# Fitting a nanobody to the strands of a NifU domain

The site on this target, a eukaryotic NifU N-terminal domain-containing protein of the NIF iron-sulfur cluster assembly system, mixes charge with grease. Its strands display lysines and glutamines beside leucines, a valine and a phenylalanine. A binder has to cover the hydrophobic side chains while accommodating their polar neighbors, and a lysine can be met either at its charged tip or along its hydrocarbon stem.

Target: MTFIHFCLTLFQGLVGAPACGDVMKLQIQVDPETGVITETKFKTFGCGSAIASSSVATEWIKGKHVDEVLNIKNTDIAAHLKLPPVKLHCSMLAEDAIHAAVSDWKVKQNATVNKVAIDQTL

Starting nanobody: QVQLVESGGGLVQAGGSLRLSCAASGFTEPIDLMWWYRQAPGKEREWVAAIQAYGGGTWYADSVKGRFTISRDNAKNTVYLQMNSLKPEDTAVYYCNVDTYGEYEFDKDYWGQGTQVTVSA

The predicted pose of the binder on its target:
Amino acid sequence: MTFIHFCLTLFQGLVGAPACGDVMKLQIQVDPETGVITETKFKTFGCGSAIASSSVATEWIKGKHVDEVLNIKNTDIAAHLKLPPVKLHCSMLAEDAIHAAVSDWKVKQNATVNKVAIDQTL
Amino acid sequence: QVQLVESGGGLVQAGGSLRLSCAASGFTEPIDLMWWYRQAPGKEREWVAAIQAYGGGTWYADSVKGRFTISRDNAKNTVYLQMNSLKPEDTAVYYCNVDTYGEYEFDKDYWGQGTQVTVSA
Repeated sequence: MTFIHFCLTLFQGLVGAPACGDVMKLQIQVDPETGVITETKFKTFGCGSAIASSSVATEWIKGKHVDEVLNIKNTDIAAHLKLPPVKLHCSMLAEDAIHAAVSDWKVKQNATVNKVAIDQTL
Repeated sequence: QVQLVESGGGLVQAGGSLRLSCAASGFTEPIDLMWWYRQAPGKEREWVAAIQAYGGGTWYADSVKGRFTISRDNAKNTVYLQMNSLKPEDTAVYYCNVDTYGEYEFDKDYWGQGTQVTVSA
């Protein structure tokens, strides 16, 4: 039995901004050997600033290690897009989605690591 | 094969009501999230509402809050959109979309053909 076939590679976060009714689903595909995000997909509904923030964030995280992407902040996204102050909360959606997807990875990664450790101690 | 079939559209006067249905079939993975969108002539497609298949979350665009209600029947893999107090601005083709729980592959974008809603003044 190869435990590589039991390694989950897709992780996701679903977040919604209560103030504006926006919602984002972020999916990340992670190489189980390296921990690097190899592909991303997002679905964002809301204002144009929320969509733009999601697009920038998903481009920025591709090719980075999952721990590294937690350093991306809404303020970096907002500065890049030159969002006006009233739209800063839209960049929070993208940051929150990254954190949710990484949290999903950490939970599922712990289950995968436990399976590998059990197999190796036998 | 995956199919999404929207129904329940029609012509209605302003202030009226319609109930849209979207039947999902052919999915082999559990359904996670179900969405309603609309596209008016000459406009970009816009999000209307979403519902979690499990967990109870619902979301609505500001333009429809208080007038539209999304609901689901998980046994039939069907999502509904109850549209009340309809306005001419609600005239559009309404589409549904379904996301699944994937462990290895991204969700594919499955769209039905839509159902026309026309609200006359």

Residues are numbered sequentially along each chain, with no antibody numbering scheme. All structures and shifts in binding described here come from computation, and none has been checked by experiment.

At the start, the nanobody's Asp32, Asp99, Asp107 and Asp109 form salt bridges with a cluster of target lysines, Lys25, Lys41 and Lys43. Its Trp35, Tyr37 and Trp47 gather around target Phe45, while CDR3 reaches across to target Leu8 and Leu10. Every swap is made in the nanobody, and each variant is compared with its parent, the best design so far.

## Variant 1

Gln52 to Pro, Asp99 to Glu and Phe106 to Thr together give a large predicted loss. In the parent, Gln52 touches target Leu14, Asp99 pairs with Lys25 and Lys43, and Phe106 lies across Leu10, Gln27 and the stretch from Glu39 to Lys41. The variant cannot be placed reliably on the target. Threonine probably covers too little of that patch, but the proline or the longer acid could also be responsible.

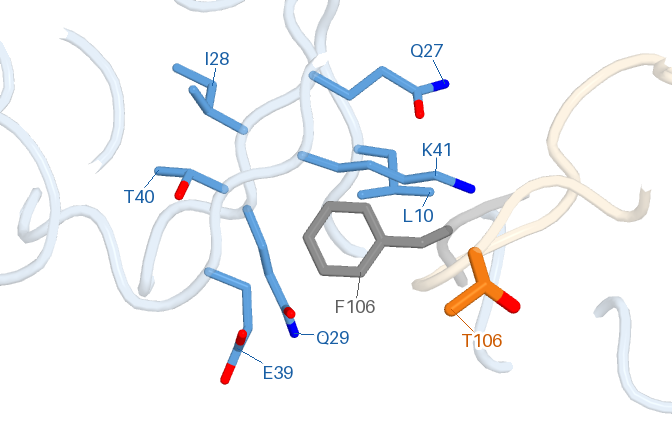
Phe106 to Thr near target Leu10, Gln27 and Lys41, with the old side chain gray, the new one orange and target residues blue, as in all close-ups. Only one of the repeated predictions is pictured each time, with dashes for its possible hydrogen bonds; the text goes by what most predictions agree on, which may be fewer bonds.

## Variant 2

With Ala50 to Met and Asp107 to Phe, predicted affinity rises. Ala50 had no lasting contact, whereas methionine reaches target Leu14 from CDR2. Phe107 gives up the aspartate's salt bridge to Lys25 but keeps its backbone hydrogen bonds to Gln27 and Lys41, and settles against Lys25, Gln27, Lys41, Phe42 and Lys43. The lysine stems plausibly make a good bed for a ring, though the swaps share the credit.

CDR3 also adjusts: Gly102 gains a backbone hydrogen bond to target Gln27, bonds to Leu10 and Gln29 disappear, and the nanobody's Asp109 switches from Lys41 to Lys43. This variant becomes the parent.

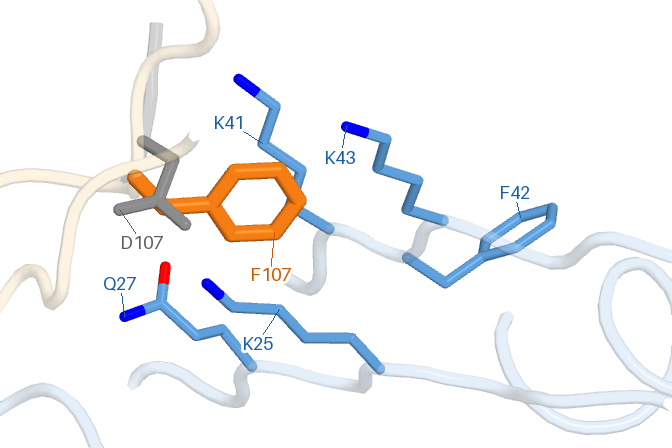
Asp107 to Phe among target Lys25, Gln27, Lys41, Phe42 and Lys43.

## Variant 3

Combining Leu33 to Tyr with Phe106 to Arg makes predicted affinity fall sharply. Leu33 had rested against target Leu14 and Lys25, and Phe106 against the patch between Leu10 and Lys41. No dependable binding mode emerges. Tyrosine may crowd its site, or arginine may sit poorly beside Lys41 despite the nearby Glu39.

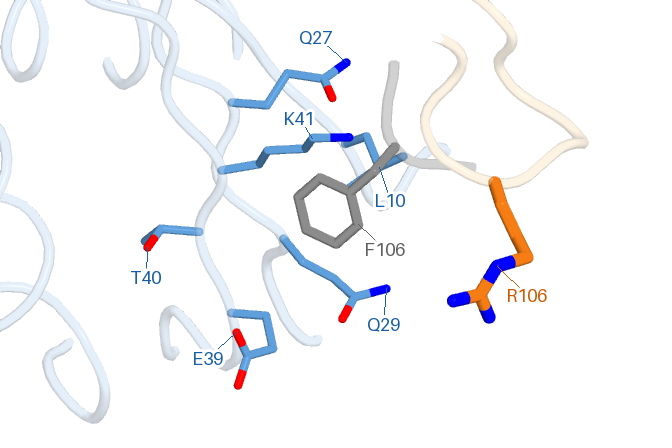
Phe106 to Arg, overlaid on the parent's pose, near target Leu10, Glu39 and Lys41.

## Variant 4

Glu29 to Asp, Met34 to Leu and Asp99 to Tyr produce a steep predicted loss. Neither CDR1 residue had a persistent target contact, while Asp99 paired with target Lys25 and Lys43. With no trustworthy model of the complex, position 99 is the natural suspect, although the CDR1 swaps could act indirectly.

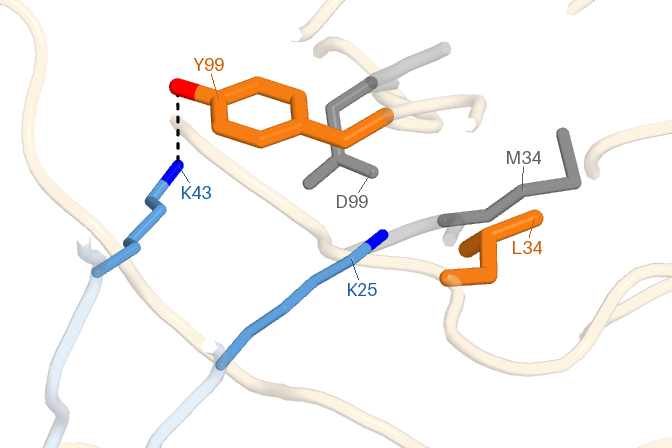
Asp99 to Tyr and Met34 to Leu, with target Lys25 and Lys43.

## Variant 5

Asp99 to Tyr alone brings a large predicted loss. The complex again has no well-defined arrangement, so this swap is sufficient without the CDR1 changes. In this parent, the ring may lack room, or may fail to make up for the salt bridges to target Lys25 and Lys43.

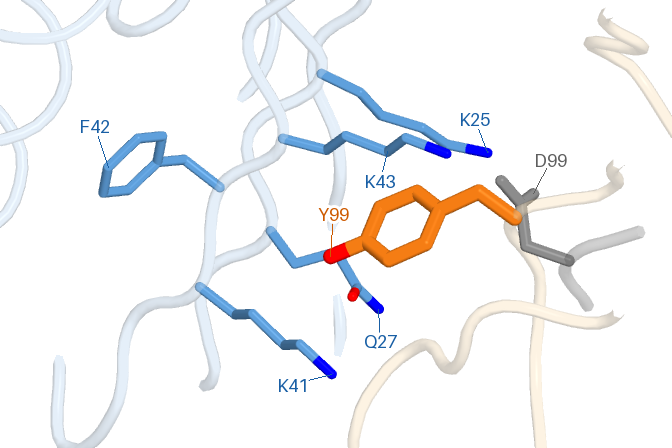
Asp99 to Tyr near target Lys25, Phe42 and Lys43.

## Variant 6

Glu103 to Leu leaves predicted affinity essentially unchanged. Glutamate leaned on target Leu8, and leucine only grazes Leu8 and Leu10. Matching hydrophobic side chains apparently achieves little when they hardly meet, and the parent is kept.

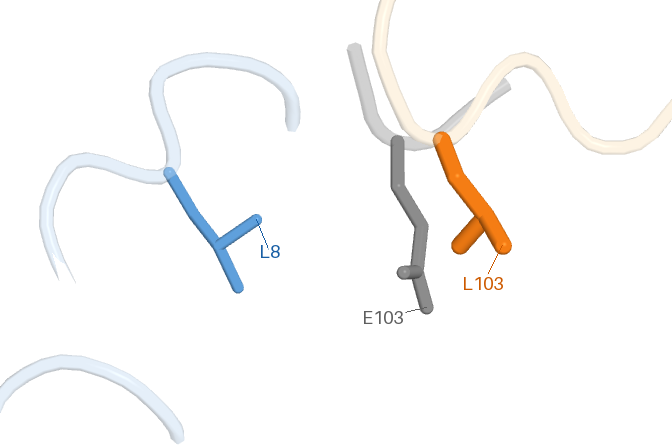
Glu103 to Leu beside target Leu8.

## Variant 7

For Glu103 to Met, the prediction is about level with the parent. The contact with target Leu8 gives way to a faint one with Leu10. Position 103 seems tolerant, needing no negative charge and offering little to a flexible hydrophobic chain. The parent stays.

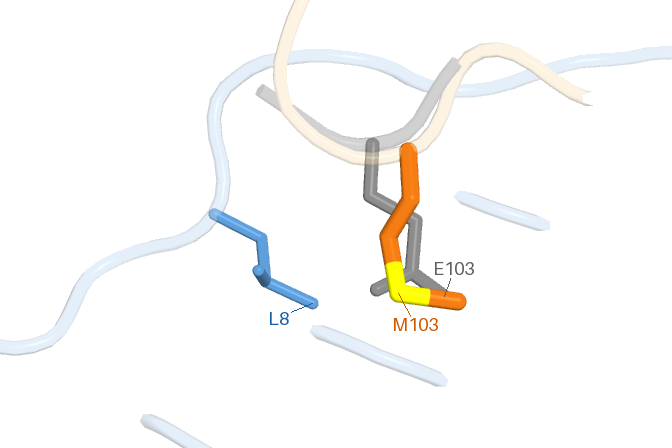
Glu103 to Met beside target Leu8.

## Variant 8

After Asp32 to Ser, Asp99 to Trp and Phe107 to Gln, predicted affinity falls a long way. Asp32 had bonded to target Gln12 and Lys25, Asp99 to Lys25 and Lys43, and Phe107 had covered the lysine cluster. The variant finds no convincing placement. Every partner of Lys25 in this set changes at once, so no single swap can be blamed.

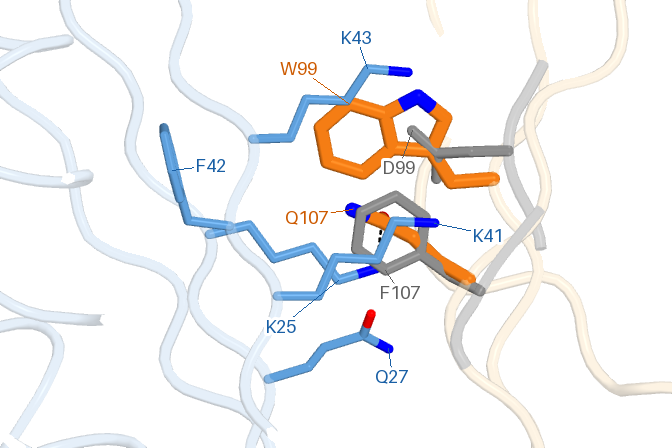
Phe107 to Gln and Asp99 to Trp near target Lys25, Lys41 and Lys43.

## Variant 9

Met50 to Ile, Asp99 to Phe and Thr100 to Glu result in a predicted loss. Ile50 touches target Phe45 where methionine touched Leu14. Phe99 lies against Lys25, Phe42 and Lys43 and bonds to Lys25 through its backbone, while Glu100 trades threonine's backbone bond to Lys25 for a salt bridge.

The nanobody shifts, however. Its Glu29 and Tyr37 find target His5 and Lys43, but its Asp32 and Tyr101 lose their hold on Gln12, and Trp47 leaves Gly21. A ring can thus fit at 99, perhaps at the price of displacing other contacts.

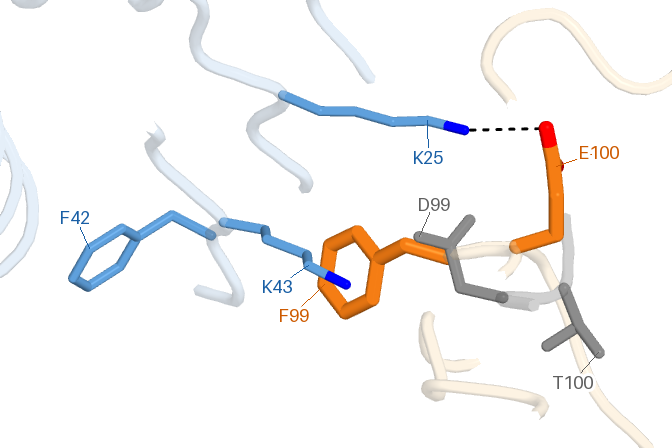
Asp99 to Phe and Thr100 to Glu with target Lys25, Phe42 and Lys43.

## Variant 10

Predicted affinity falls with Leu33 to Ser and Tyr101 to Asn. Leucine had contacted target Leu14 and Lys25, and tyrosine had rested on Gln12 while hydrogen bonding to Lys108. Neither replacement keeps a stable contact, and the nanobody's Thr100 loses its backbone bond to Lys25. These smaller polar side chains probably cannot span the gap.

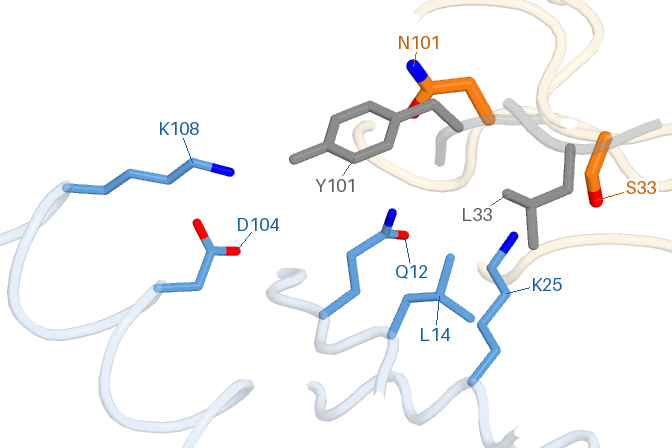
Leu33 to Ser and Tyr101 to Asn near target Gln12, Leu14, Lys25 and Lys108.

## Variant 11

Trp35 to Val, Glu103 to Leu and Phe106 to Trp yield a predicted gain. Val35 keeps target Phe45 but relinquishes Val23 and Lys43, and Leu103 rests on Leu8 as glutamate did. Trp106 meets the same residues as phenylalanine, from Leu10 to Lys41, presumably covering them more fully. The nanobody's Leu33 now reaches Phe45, and its Glu105 gains a backbone hydrogen bond to Gln27.

Leu103 was neutral alone, which points toward 35 or 106 without separating them. All three swaps pass into the new parent.

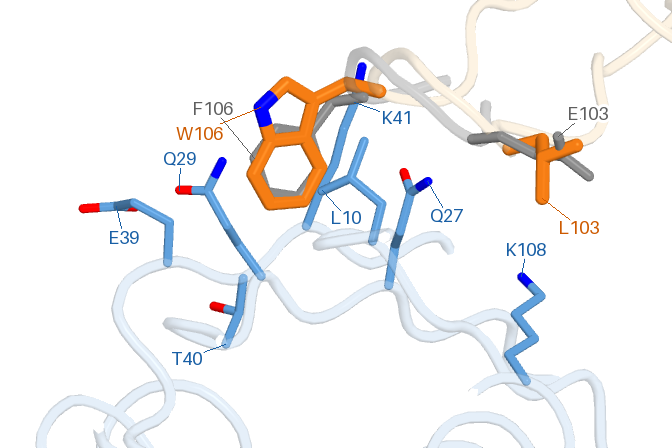
Phe106 to Trp and Glu103 to Leu, with target Leu10, Gln27, Gln29, Glu39 and Lys41.

## Variant 12

A large predicted loss follows Glu105 to Ser, Trp106 to Arg and Phe107 to Tyr. In the parent, this segment bonds through its backbone to target Gln27 and Lys41 and lays its rings over the strands. The variant's position on the target is unresolved. Arginine at 106 is shared with variant 3 and is a likely culprit, though it is accompanied by other swaps both times.

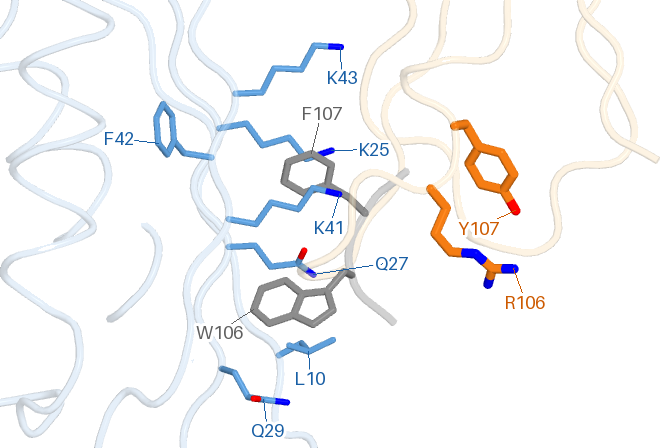
Trp106 to Arg and Phe107 to Tyr, overlaid on the parent's pose, near target Leu10, Gln27, Lys41 and Lys43.

## Variant 13

Gly102 to Met lowers predicted affinity sharply. Glycine's backbone hydrogen bond to target Gln27 disappears, and methionine merely brushes Gln12 and Gln27. The nanobody's Trp59 picks up Gly21, but its Leu33 loses Phe45. The loop probably needs the close approach, or the backbone angles, that glycine allows.

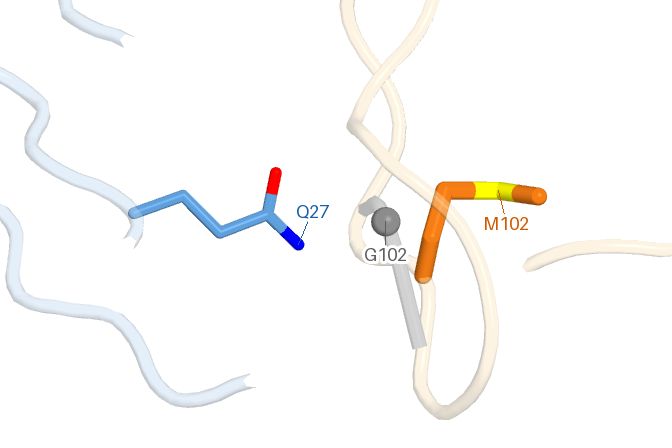
Gly102 to Met beside target Gln27.

## Variant 14

Trp106 to Tyr causes a large predicted loss. Tyrosine retains most of tryptophan's neighbors and adds a hydrogen bond to target Gln29, but it loses Thr40, and the nanobody's Glu105 loses its backbone bond to Gln27. Since phenylalanine served in earlier parents, ring size may not be the whole story, and the hydroxyl may pull the loop out of place. These modest changes do not fully explain so steep a drop.

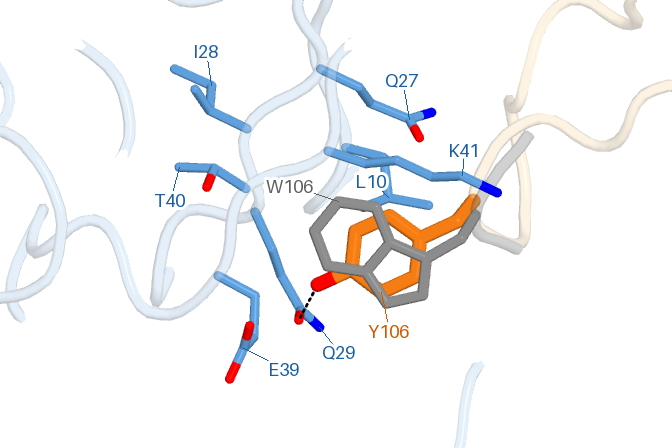
Trp106 to Tyr near target Leu10, Gln27, Gln29 and Thr40.

## Variant 15

Asp99 to Tyr, made on the current parent, raises predicted affinity. Here the aspartate paired only with target Lys43, and tyrosine replaces that salt bridge with close contact against Lys43 and Phe45. The nanobody's Tyr101 gains hydrogen bonds to Gln12 and, through its backbone, Lys25, while Asp32, Asn97 and Thr100 lose theirs to Gln12, Lys43 and Lys25, respectively.

The same swap gave a large predicted loss in variant 5, when Trp35 still lay against Lys43 and Phase-matched Phe45. Valine at 35 plausibly frees that space, and the aspartate now has less to give up, although 103 and 106 also differ between the parents. Tyr99 is carried forward.

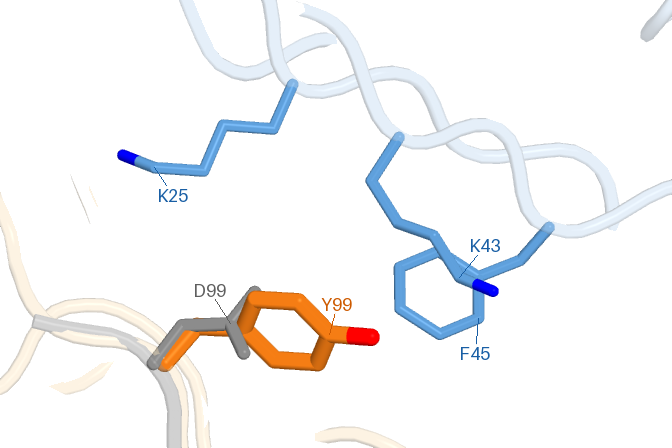
Asp99 to Tyr with target Lys25, Lys43 and Phe45.

## Variant 16

With Gln52 to Tyr, Trp59 to Phe and Glu105 to Asn, predicted affinity falls steeply. Gln52 had touched target Leu14, Trp59 had covered Gly16 and Val23, and Glu105 had bonded through its backbone to Gln27. The modelled binding mode is too uncertain to show whether reshaping CDR2 or disturbing CDR3 matters more.

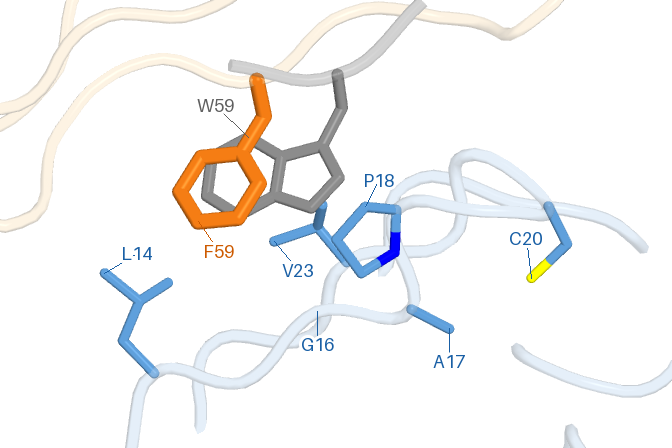
Trp59 to Phe near target Leu14, Gly16 and Val23.

## What this target wants

The best design is variant 15, with a confidently modelled interface and a large predicted gain over the start. It carries Trp35 to Val, Ala50 to Met, Asp99 to Tyr, Glu103 to Leu, Phe106 to Trp and Asp107 to Phe.

Final nanobody: QVQLVESGGGLVQAGGSLRLSCAASGFTEPIDLMVWYRQAPGKEREWVAMIQAYGGGTWYADSVKGRFTISRDNAKNTVYLQMNSLKPEDTAVYYCNVYTYGLYEWFKDYWGQGTQVTVSA

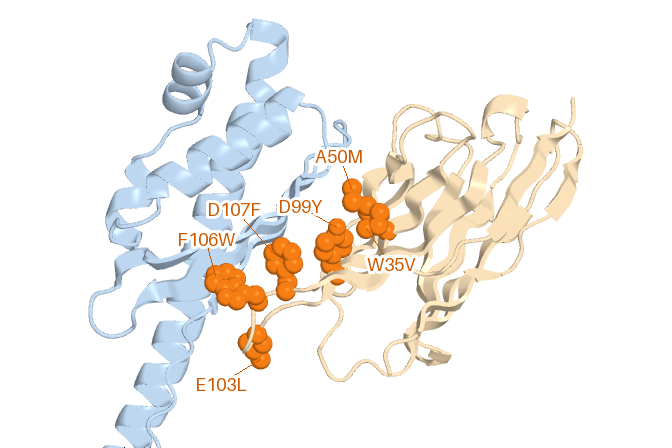
The final complex, with the target pale blue, the nanobody pale orange and side chains that differ from the start as orange spheres.

The predictions favor covering the target's strands with aromatic CDR3 side chains: Trp106 over Leu10, Gln27 and their neighbors, Phe107 along the lysines, and Tyr101 reaching Gln12 and Lys108. Backbone hydrogen bonds from Gly102, Glu105 and Phe107 to target Gln27 appear to hold the loop in place. Asp32 retains its salt bridge to target Lys25, but the lysines do not each seem to need an acid.

Around target Phe45, the models favor a hydrophobic cluster of Leu33, Val35, Tyr37, Trp47, Met50 and Tyr99, with the tyrosine at 99 paying off only in the background that has the smaller residue at 35. Position 103 is permissive. The predictions argue against methionine in place of Gly102 and tyrosine at 106 and, less directly, against nonaromatic residues at 106 or small polar ones at 33 and 101.